Our target is an AraC effector-binding domain-containing protein from Bacillaceae. The site is an exposed strand, the helix that follows it, and a few nearby loops and turns.

Here is the target sequence, which may be one domain of the protein: MSDLTLRAAETELGEFRLVGIRVLCPPDQYPDEIPLAINLLSERLTEIKGAVNSDRLVGAFKVKEDSPEEDGYWIGIEVKEFISIPDGMFSLEIPPQKYASLRHKGPNNEIKNSYRKLHSWIEEKGYKRLKNKWHIEIHHSWESIEDLDIVLLDTIA

And here is our starting design, a 64-residue minibinder: MTPRERLAILQERGRRLRPEEFARAAAELGFRLLQVEEQGGELVVIMEYRDGALAIARVPAPPR

The two are predicted to dock like this:
Amino acid sequence: MSDLTLRAAETELGEFRLVGIRVLCPPDQYPDEIPLAINLLSERLTEIKGAVNSDRLVGAFKVKEDSPEEDGYWIGIEVKEFISIPDGMFSLEIPPQKYASLRHKGPNNEIKNSYRKLHSWIEEKGYKRLKNKWHIEIHHSWESIEDLDIVLLDTIA
Amino acid sequence: MTPRERLAILQERGRRLRPEEFARAAAELGFRLLQVEEQGGELVVIMEYRDGALAIARVPAPPR
């Protein structure tokens, strides 16, 4: 049996574009409501033009909002460019950013444990979490809440 | 008041509101009801916030 351990790492992403739905719920409810939001978006994926990397969905959020328009969780699919945006959907461009990443494979109700590990790693390394910048979650699997495959990306400096 | 704070207020009030009262309270806070689903003794209330966002609240289901 391979003895691989997923560990936190630093990574950078260039700019990218998302089209999807913006979701609001009370903060403690996001683990319950993000799977619902993904299902709702999935019913409308064929409306989105210019999709790339269609085997994954991307979540974006800010920990500290500077305005009411920044409140929520944006769940979408990456697009090459903005063409026509379906009714009720957002378009969002994420700038180039540096992240601390950790891949979570397992049940939905353990994601908060993965975030605790990631936050501890960030502190140990002396990075600062940039709470007013876009934080990212890359959902590689979402059909079973017992078997999620999601990359957590906390934006750092 | 942030949209998240508005939603939290609505969810807490909704624990004690009849459906028509809930719809009125939601409208006053900027939410329009779209769909209600029952899940495990809860009602999952799906709404549209005035800027197009999808807002989700959970309230106890009425007893049968």
């Amino acid at each position: 049996m391979s003895d691989l351990t997923l560990r936190a790492a630093e990574t950078e992403l260039g700019e990218f574009r998302l089209v999807g739905i913006r979701v609001l719920c009370p903060p403690d409810q996001y683990p319950d409501e993000i799977p619902l939001a993904i299902n709702l978006l999935s019913e409308r994926l064929t409306e989105i033009k210019g999709a790339v990397n269609s085997d994954r969905l991307v979540g974006a959020f800010k920990v500290k909002e500077d305005s009411p328009e920044e409140d929520g969780y944006w769940i979408g699919i990456e697009v090459k460019e903005f063409i026509s945006i379906p009714d009720g959907m957002f378009s969002l461009e994420i700038p180039p950013q540096k992240y601390a990443s950790l891949r979570h494979k397992g049940p939905n109700n353990e994601i908060k444990n993965s975030y605790r590990k990631l936050h501890s790693w960030i502190e140990e390394k002396g990075y600062k979490r940039l709470k007013n910048k876009w934080h990212i979650e890359i959902h590689h699997s979402w059909e079973s809440i017992e078997d999620l495959d999601i990359v957590l990306l906390d934006t750092i400096a | 008041m942030t949209p998240r704070e508005r939603l939290a207020i609505l969810q807490e009030r909704g624990r004690r509101l009849r459906p028509e009262e809930f719809a009125r309270a939601a409208a006053e806070l900027g939410f329009r009801l779209l769909q209600v689903e029952e899940q495990g003794g809860e009602l999952v209330v799906i709404m549209e916030y005035r800027d197009g966002a999808l807002a989700i609240a959970r309230v106890p289901a009425p007893p049968r």

No measurements enter into this account; every structure and every effect is predicted.

At the start, the binder's third strand pairs with the target's strand, through backbone hydrogen bonds from Leu54 and Ile56 to target Arg22 and Leu24, while its first helix lies alongside. Each step changes the binder and is compared with the best design so far, which we call the reference.

We begin in the first helix, with Pro3 to Ile and Gln11 to Ala. Pro3 rests against target Leu24, Pro68 and Asp71, and Gln11 hydrogen-bonds to target Gln29. Predicted affinity falls sharply, and we keep the starting design. The binder can no longer be placed reliably, so we cannot tell which substitution is responsible.

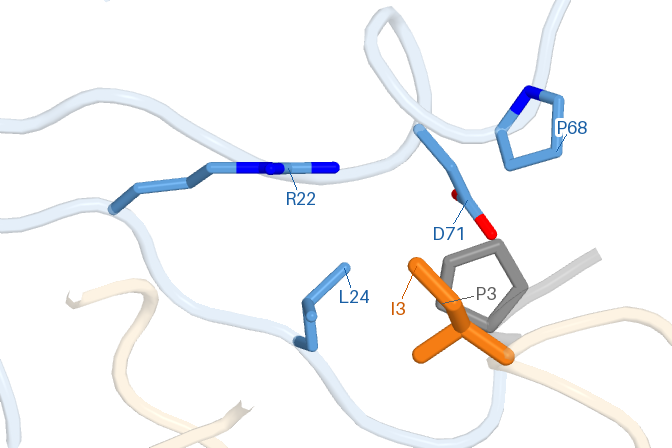
Pro3 to Ile beside target Arg22, Leu24, Pro68 and Asp71, with the old side chain gray, the new one orange and target residues blue. In every panel, a dashed line is a polar contact in that particular model; the text counts only contacts that most of the models share.

Next come Glu48 to Val, Ala53 to Gly and Ala57 to Val. Of these strand residues, only Ala53 steadily touches the target, at Arg22 and Leu24. The predicted effect is positive, and all three enter the reference. Gly53 only grazes Arg22, but Val57 reaches target Pro26. Binder Arg4 gains hydrogen bonds to target Tyr30 and the Cys25 backbone, and binder Ile46 meets target Leu36, while Pro3 loses its packing. The gains plausibly outweigh the losses, though no single substitution can take the credit.

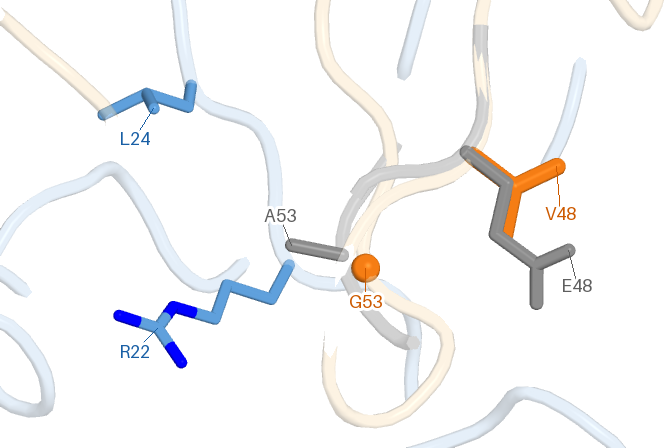
Ala53 to Gly and Glu48 to Val, with target Arg22 and Leu24.

Now take Tyr49 to Phe, Gly52 to Glu and Ile56 to Gln. Tyr49 hydrogen-bonds to target Arg22 and touches Leu24, Gly52 brushes target Gly88, and the Ile56 side chain nestles against target Val23, Glu33 and Leu36. This step is expected to hurt badly, and we discard it. No dependable complex emerges; a polar amide at the largely hydrophobic position 56 is one possible cause.

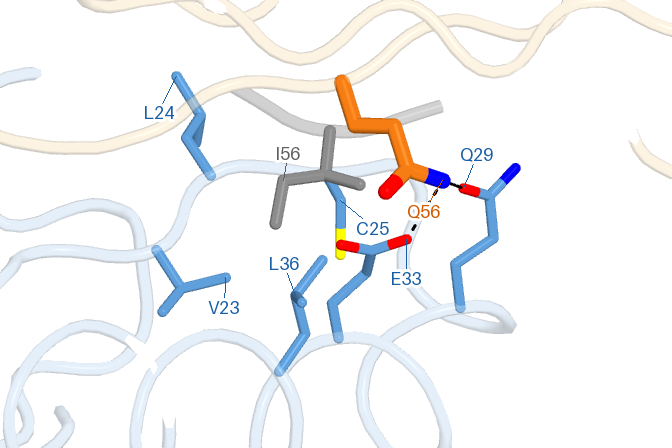
Ile56 to Gln, near target Val23, Leu24, Glu33 and Leu36.

Further along the third strand, we try Arg58 to His. The arginine lies against target Glu33 and forms a salt bridge with it. Predicted affinity is far lower, so arginine stays. Histidine still touches Glu33 and hydrogen-bonds to it, but it is shorter and mostly neutral, and the missing salt bridge probably matters.

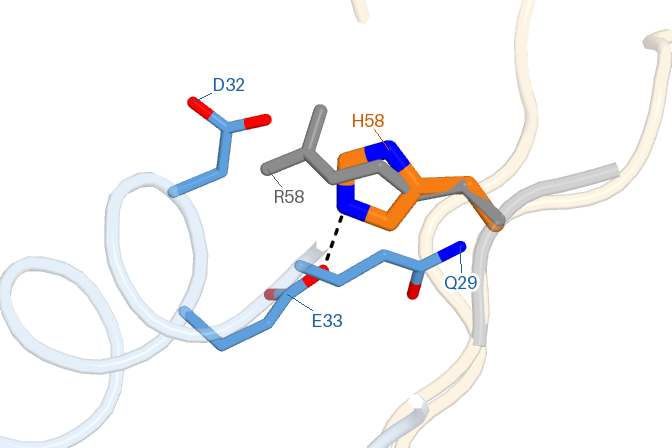
Arg58 to His, with target Gln29, Asp32 and Glu33.

What about Gly53 to Ser with Ile56 to Tyr? Gly53 hardly reaches target Arg22, while Ile56 sits against target Val23, Glu33 and Leu36. The pair is predicted to impair binding severely, and the reference stands. There is no reliable bound structure to inspect, but the large tyrosine ring may not fit beside the target's helix.

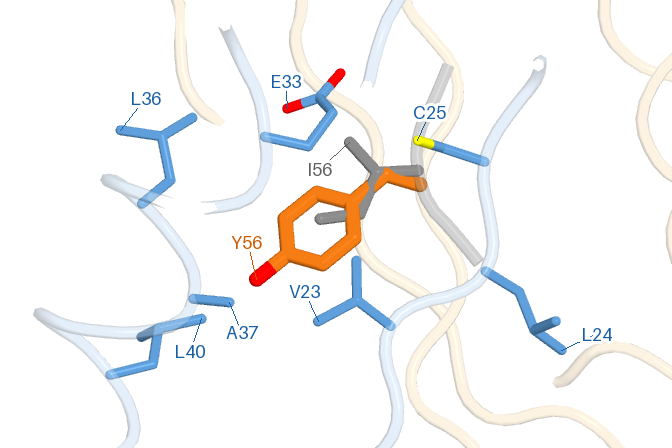
Ile56 to Tyr, among target Val23, Glu33, Leu36, Ala37 and Leu40.

Then we take Gly53 to Ser alone, again replacing that faint contact with target Arg22. Predicted affinity rises, and Ser53 joins the reference. Serine hydrogen-bonds to Arg22 and rests against both it and target Leu24, probably supplying contact that glycine cannot. Binder Asp51 gains a salt bridge to Arg22, and Leu54 meets target Ala37 and Leu40, although Tyr49 loses its contacts and Ile56 leaves target Val23. This points to tyrosine as the trouble in the previous step.

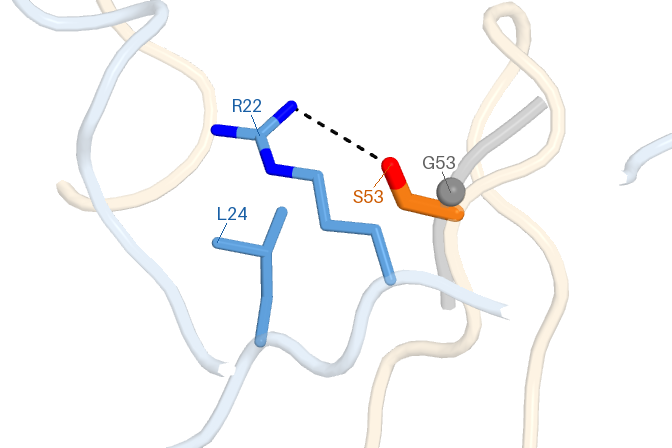
Gly53 to Ser, beside target Arg22 and Leu24.

We turn to Gly14 to Leu in the first helix and Ala27 to Arg in the second. Neither original residue steadily contacts the target. The step is predicted to improve binding, and both substitutions are carried forward. The new side chains make no steady target contact either. Binder Val57 settles against target Pro26 again, but the contacts do not really explain the gain.

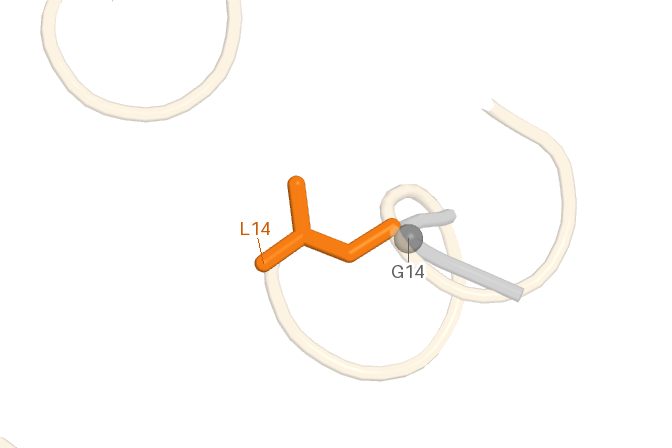
Gly14 to Leu, with no target residue near enough to draw.

Consider Arg4 to Ile. This first-helix arginine hydrogen-bonds to the target's Cys25 backbone and Tyr30, leans on its Pro27 and forms a salt bridge with its Asp71. The predicted effect is negative, and we retain Arg4. Isoleucine touches only target Glu70, and presumably a short hydrocarbon side chain cannot replace that polar network.

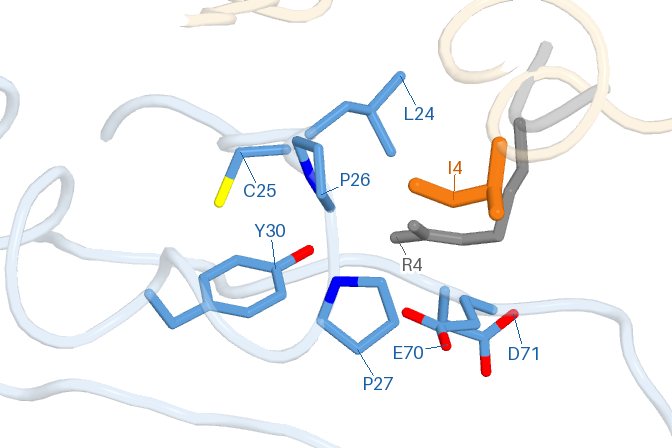
Arg4 to Ile, with target Cys25, Pro27, Tyr30, Glu70 and Asp71.

The next step pairs Glu37 to Met with Ser53 to Val. Glu37, in the first strand, just brushes target Leu36; Ser53 hydrogen-bonds to target Arg22 and touches Leu24. Predicted affinity falls steeply, so neither is kept. Met37 remains marginal, and Val53 touches Arg22 without a hydrogen bond. Binder Ile56 regains target Val23, but Arg4 loses its hydrogen bonds. The lost polar contacts may explain the result, though we cannot separate the substitutions.

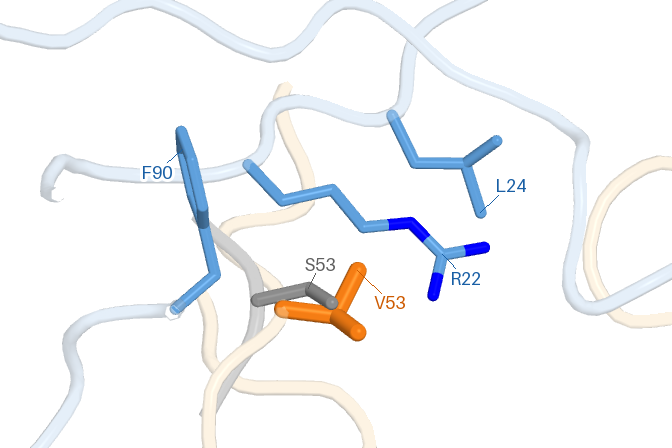
Ser53 to Val, near target Arg22, Leu24 and Phe90.

Now we combine Glu37 to Asp with Asp51 to Asn. Glu37 has only its glancing contact with target Leu36, while Asp51, in a loop, forms the salt bridge with target Arg22. The predicted effect is strongly negative, and the reference holds. Asp37 has no steady partner, Asn51 merely skims target Arg22, Glu69 and Phe90, and Ser53 slips off target Leu24. Since asparagine is about the size of aspartate, the lost charge is a likely contributor.

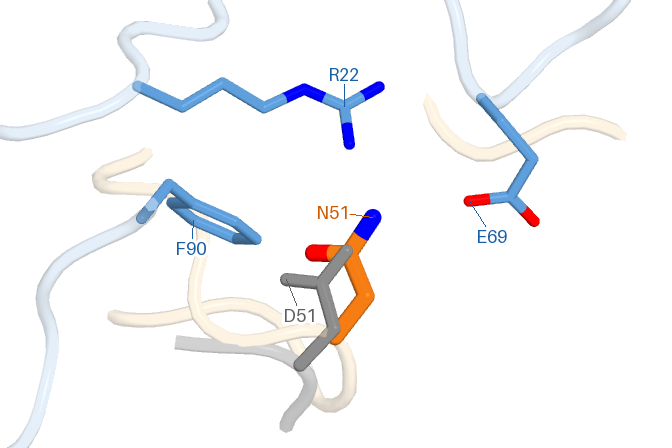
Asp51 to Asn, with target Arg22, Glu69 and Phe90.

Back on the pairing strand, we try Ile56 to Lys. The isoleucine lies against target Glu33, with its backbone bonded to target Leu24. This is expected to hurt greatly, and Ile56 remains. The binder has no trustworthy placement. Although Glu33 offers an opposite charge, the position seems to need a branched, nonpolar side chain that favors a strand.

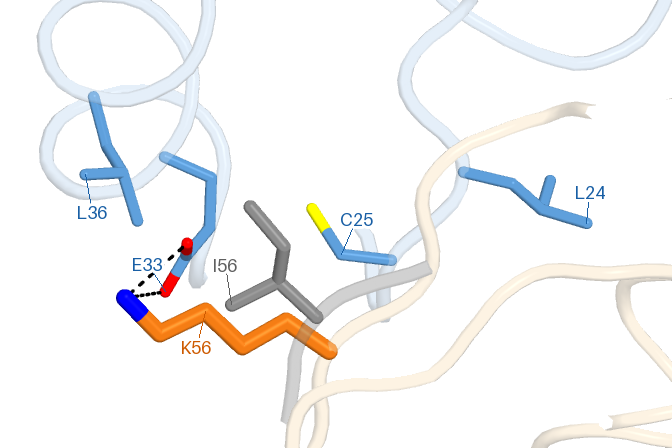
Ile56 to Lys, beside target Leu24, Cys25, Glu33 and Leu36.

Here we have Gln11 to Leu, Leu54 to Ile and Arg58 to Lys. Gln11 now only grazes target Pro26 and Gln29, Leu54 rests on target Ala37 and Leu40, and Arg58 pairs with target Glu33. Predicted affinity is much lower, and we drop all three. Leu11 meets Pro26, Ile54 keeps its backbone bonds but shifts to target Ile21, and Lys58 takes its salt bridge to target Asp32. Binder Arg4 loses its hydrogen bonds too, so the new contacts apparently fail to replace the old.

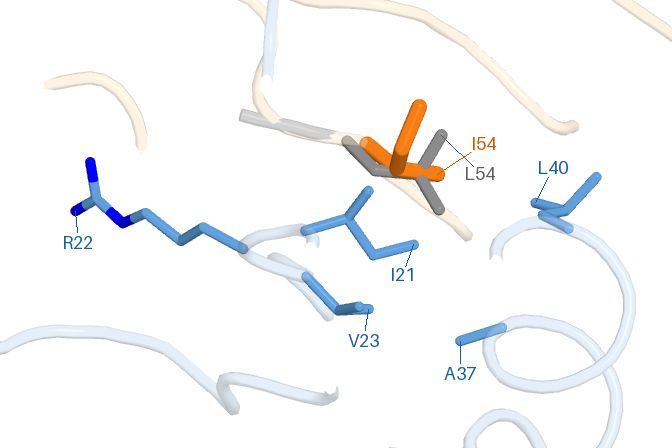
Leu54 to Ile, among target Ile21, Arg22, Val23, Ala37 and Leu40.

Next is Ala55 to Leu, at a third-strand position that lightly touches target Leu24. It is predicted to impair binding, so alanine stays. The leucine does press against Leu24, but binder Leu7 and Ser53 both lose contact with that residue, suggesting that the larger side chain crowds out its neighbors.

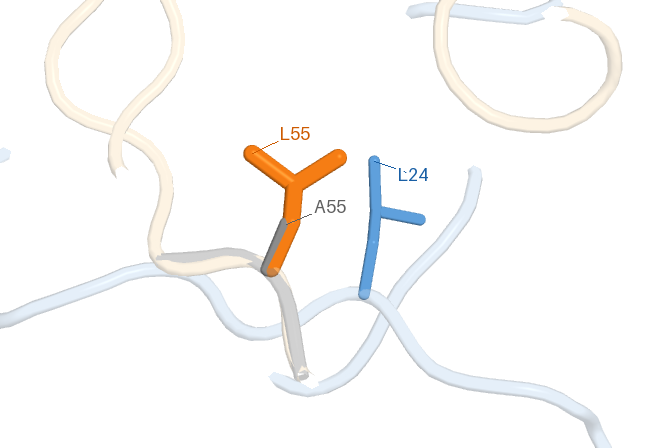
Ala55 to Leu, with target Leu24.

We move to Ile46 to Thr and Ser53 to Thr. Ile46, in the second strand, touches target Leu36, and Ser53 engages target Arg22 and Leu24. Predicted affinity is essentially unchanged, and we keep the reference. Thr46 skims target Leu36 and Leu40, while Thr53 rests on target Arg22 and Val23 without the hydrogen bond. Unless opposing effects cancel, neither that bond nor the Ile46 contact seems indispensable.

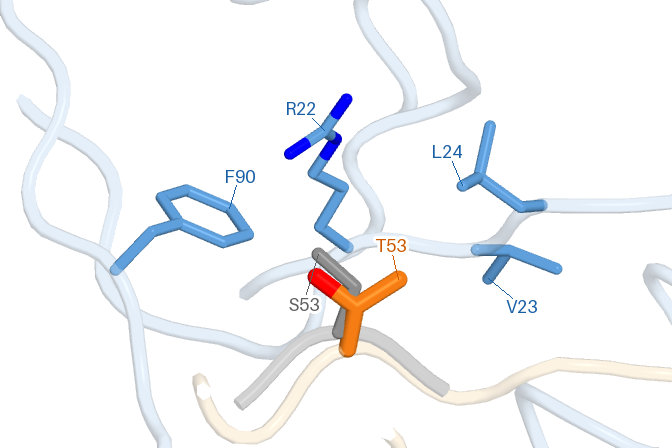
Ser53 to Thr, near target Arg22, Val23, Leu24 and Phe90.

Another step brings Arg4 to Lys, Asp51 to Ser and Ile56 to Arg. Arg4 holds target Cys25, Pro27, Tyr30 and Asp71, Asp51 pairs with target Arg22, and Ile56 lies against target Glu33. The combination is expected to hurt severely and is set aside. No convincing complex forms, which fits the other substitutions at position 56, though any of the three could contribute.

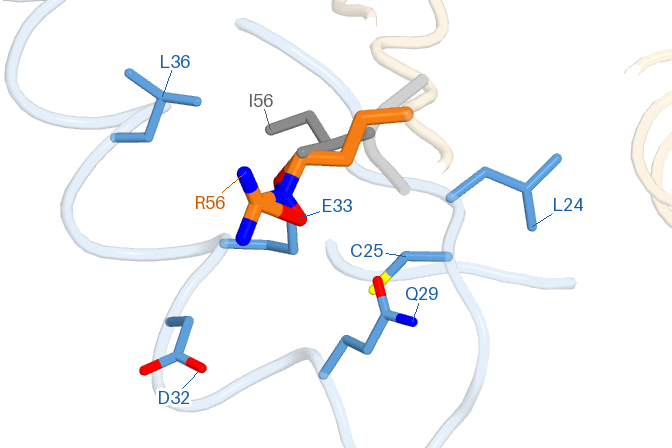
Ile56 to Arg, with target Leu24, Asp32, Glu33 and Leu36.

Now consider Pro3 to Leu with Asp51 to Gln. Pro3 scarcely reaches target Leu24, and Asp51 has its salt bridge to target Arg22. Predicted affinity falls a long way, and neither is adopted. Leu3 sits on Leu24, but Gln51 only brushes target Pro86, Gly88 and Met89. Binder Arg50 gains a salt bridge to target Glu69, and Gly52 a backbone bond to Arg22, apparently too little to offset losing the Asp51 bridge and Arg4's hydrogen bonds.

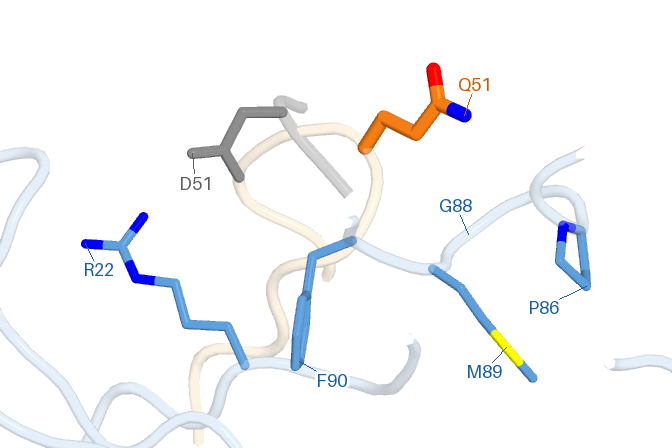
Asp51 to Gln, beside target Arg22, Pro86, Gly88 and Met89.

We also try Pro3 to Lys with Ala55 to Leu, replacing two residues that lightly touch target Leu24. The predicted effect is large and negative, leaving the reference in place. Leu55 again contacts Leu24 as binder Leu7 and Ser53 lose it, and Ser53 also loses its packing against target Arg22. Lys3 puts a positive charge near Arg22, so repulsion may add to crowding.

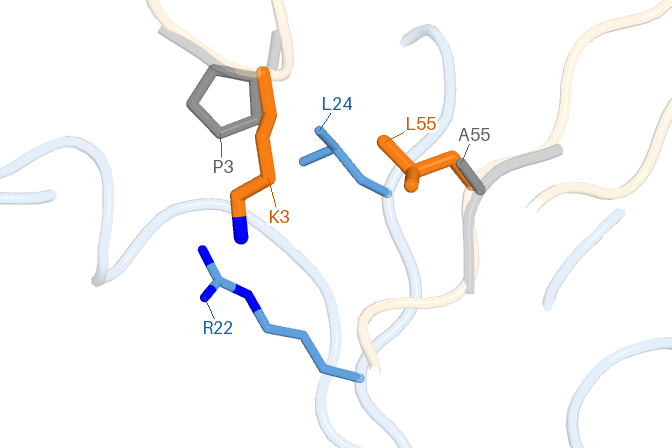
Pro3 to Lys and Ala55 to Leu, with target Arg22 and Leu24.

The best design overall therefore carries Gly14 to Leu, Ala27 to Arg, Glu48 to Val, Ala53 to Ser by way of Gly, and Ala57 to Val. Its predicted affinity is far higher than that of the start, and its interface is modelled with confidence.

Here is its sequence: MTPRERLAILQERLRRLRPEEFARAARELGFRLLQVEEQGGELVVIMVYRDGSLAIVRVPAPPR

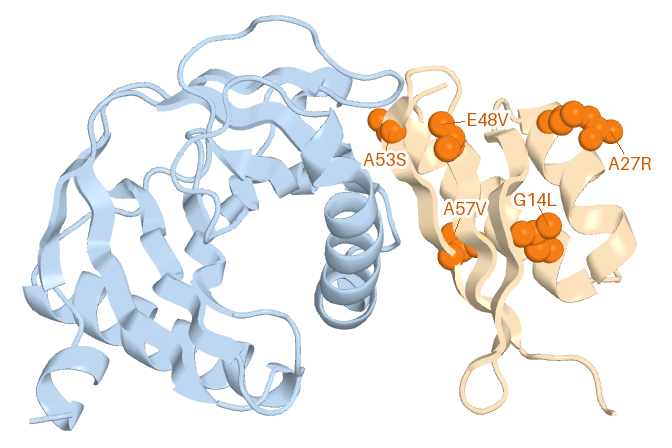
The whole final complex, with the target pale blue, the binder pale orange and side chains that differ from the start as orange spheres.

So what does this target want? The predictions favor a binder strand paired with target Arg22 and Leu24, carrying nonpolar side chains: Leu54 toward target Ala37 and Leu40, Ile56 against target Glu33, and Val57 on target Pro26. Around it they favor complementary charges, with binder Asp51 facing Arg22, Arg58 facing Glu33, and Arg4 reaching target Asp71, Tyr30 and the Cys25 backbone. Single substitutions support Arg4, Ile56 and Arg58, while the case for Asp51, Leu54 and Val57 rests on combined steps. At binder position 53 serine is favored and threonine appears tolerated, and position 55 is best kept small, leaving target Leu24 available to binder Leu7.

What the predictions disfavor is a polar, charged or bulky aromatic residue at binder position 56, removing the charge at 4, 51 or 58, and probably placing a positive charge near target Arg22. A new contact is seldom expected to help when it comes at the cost of these.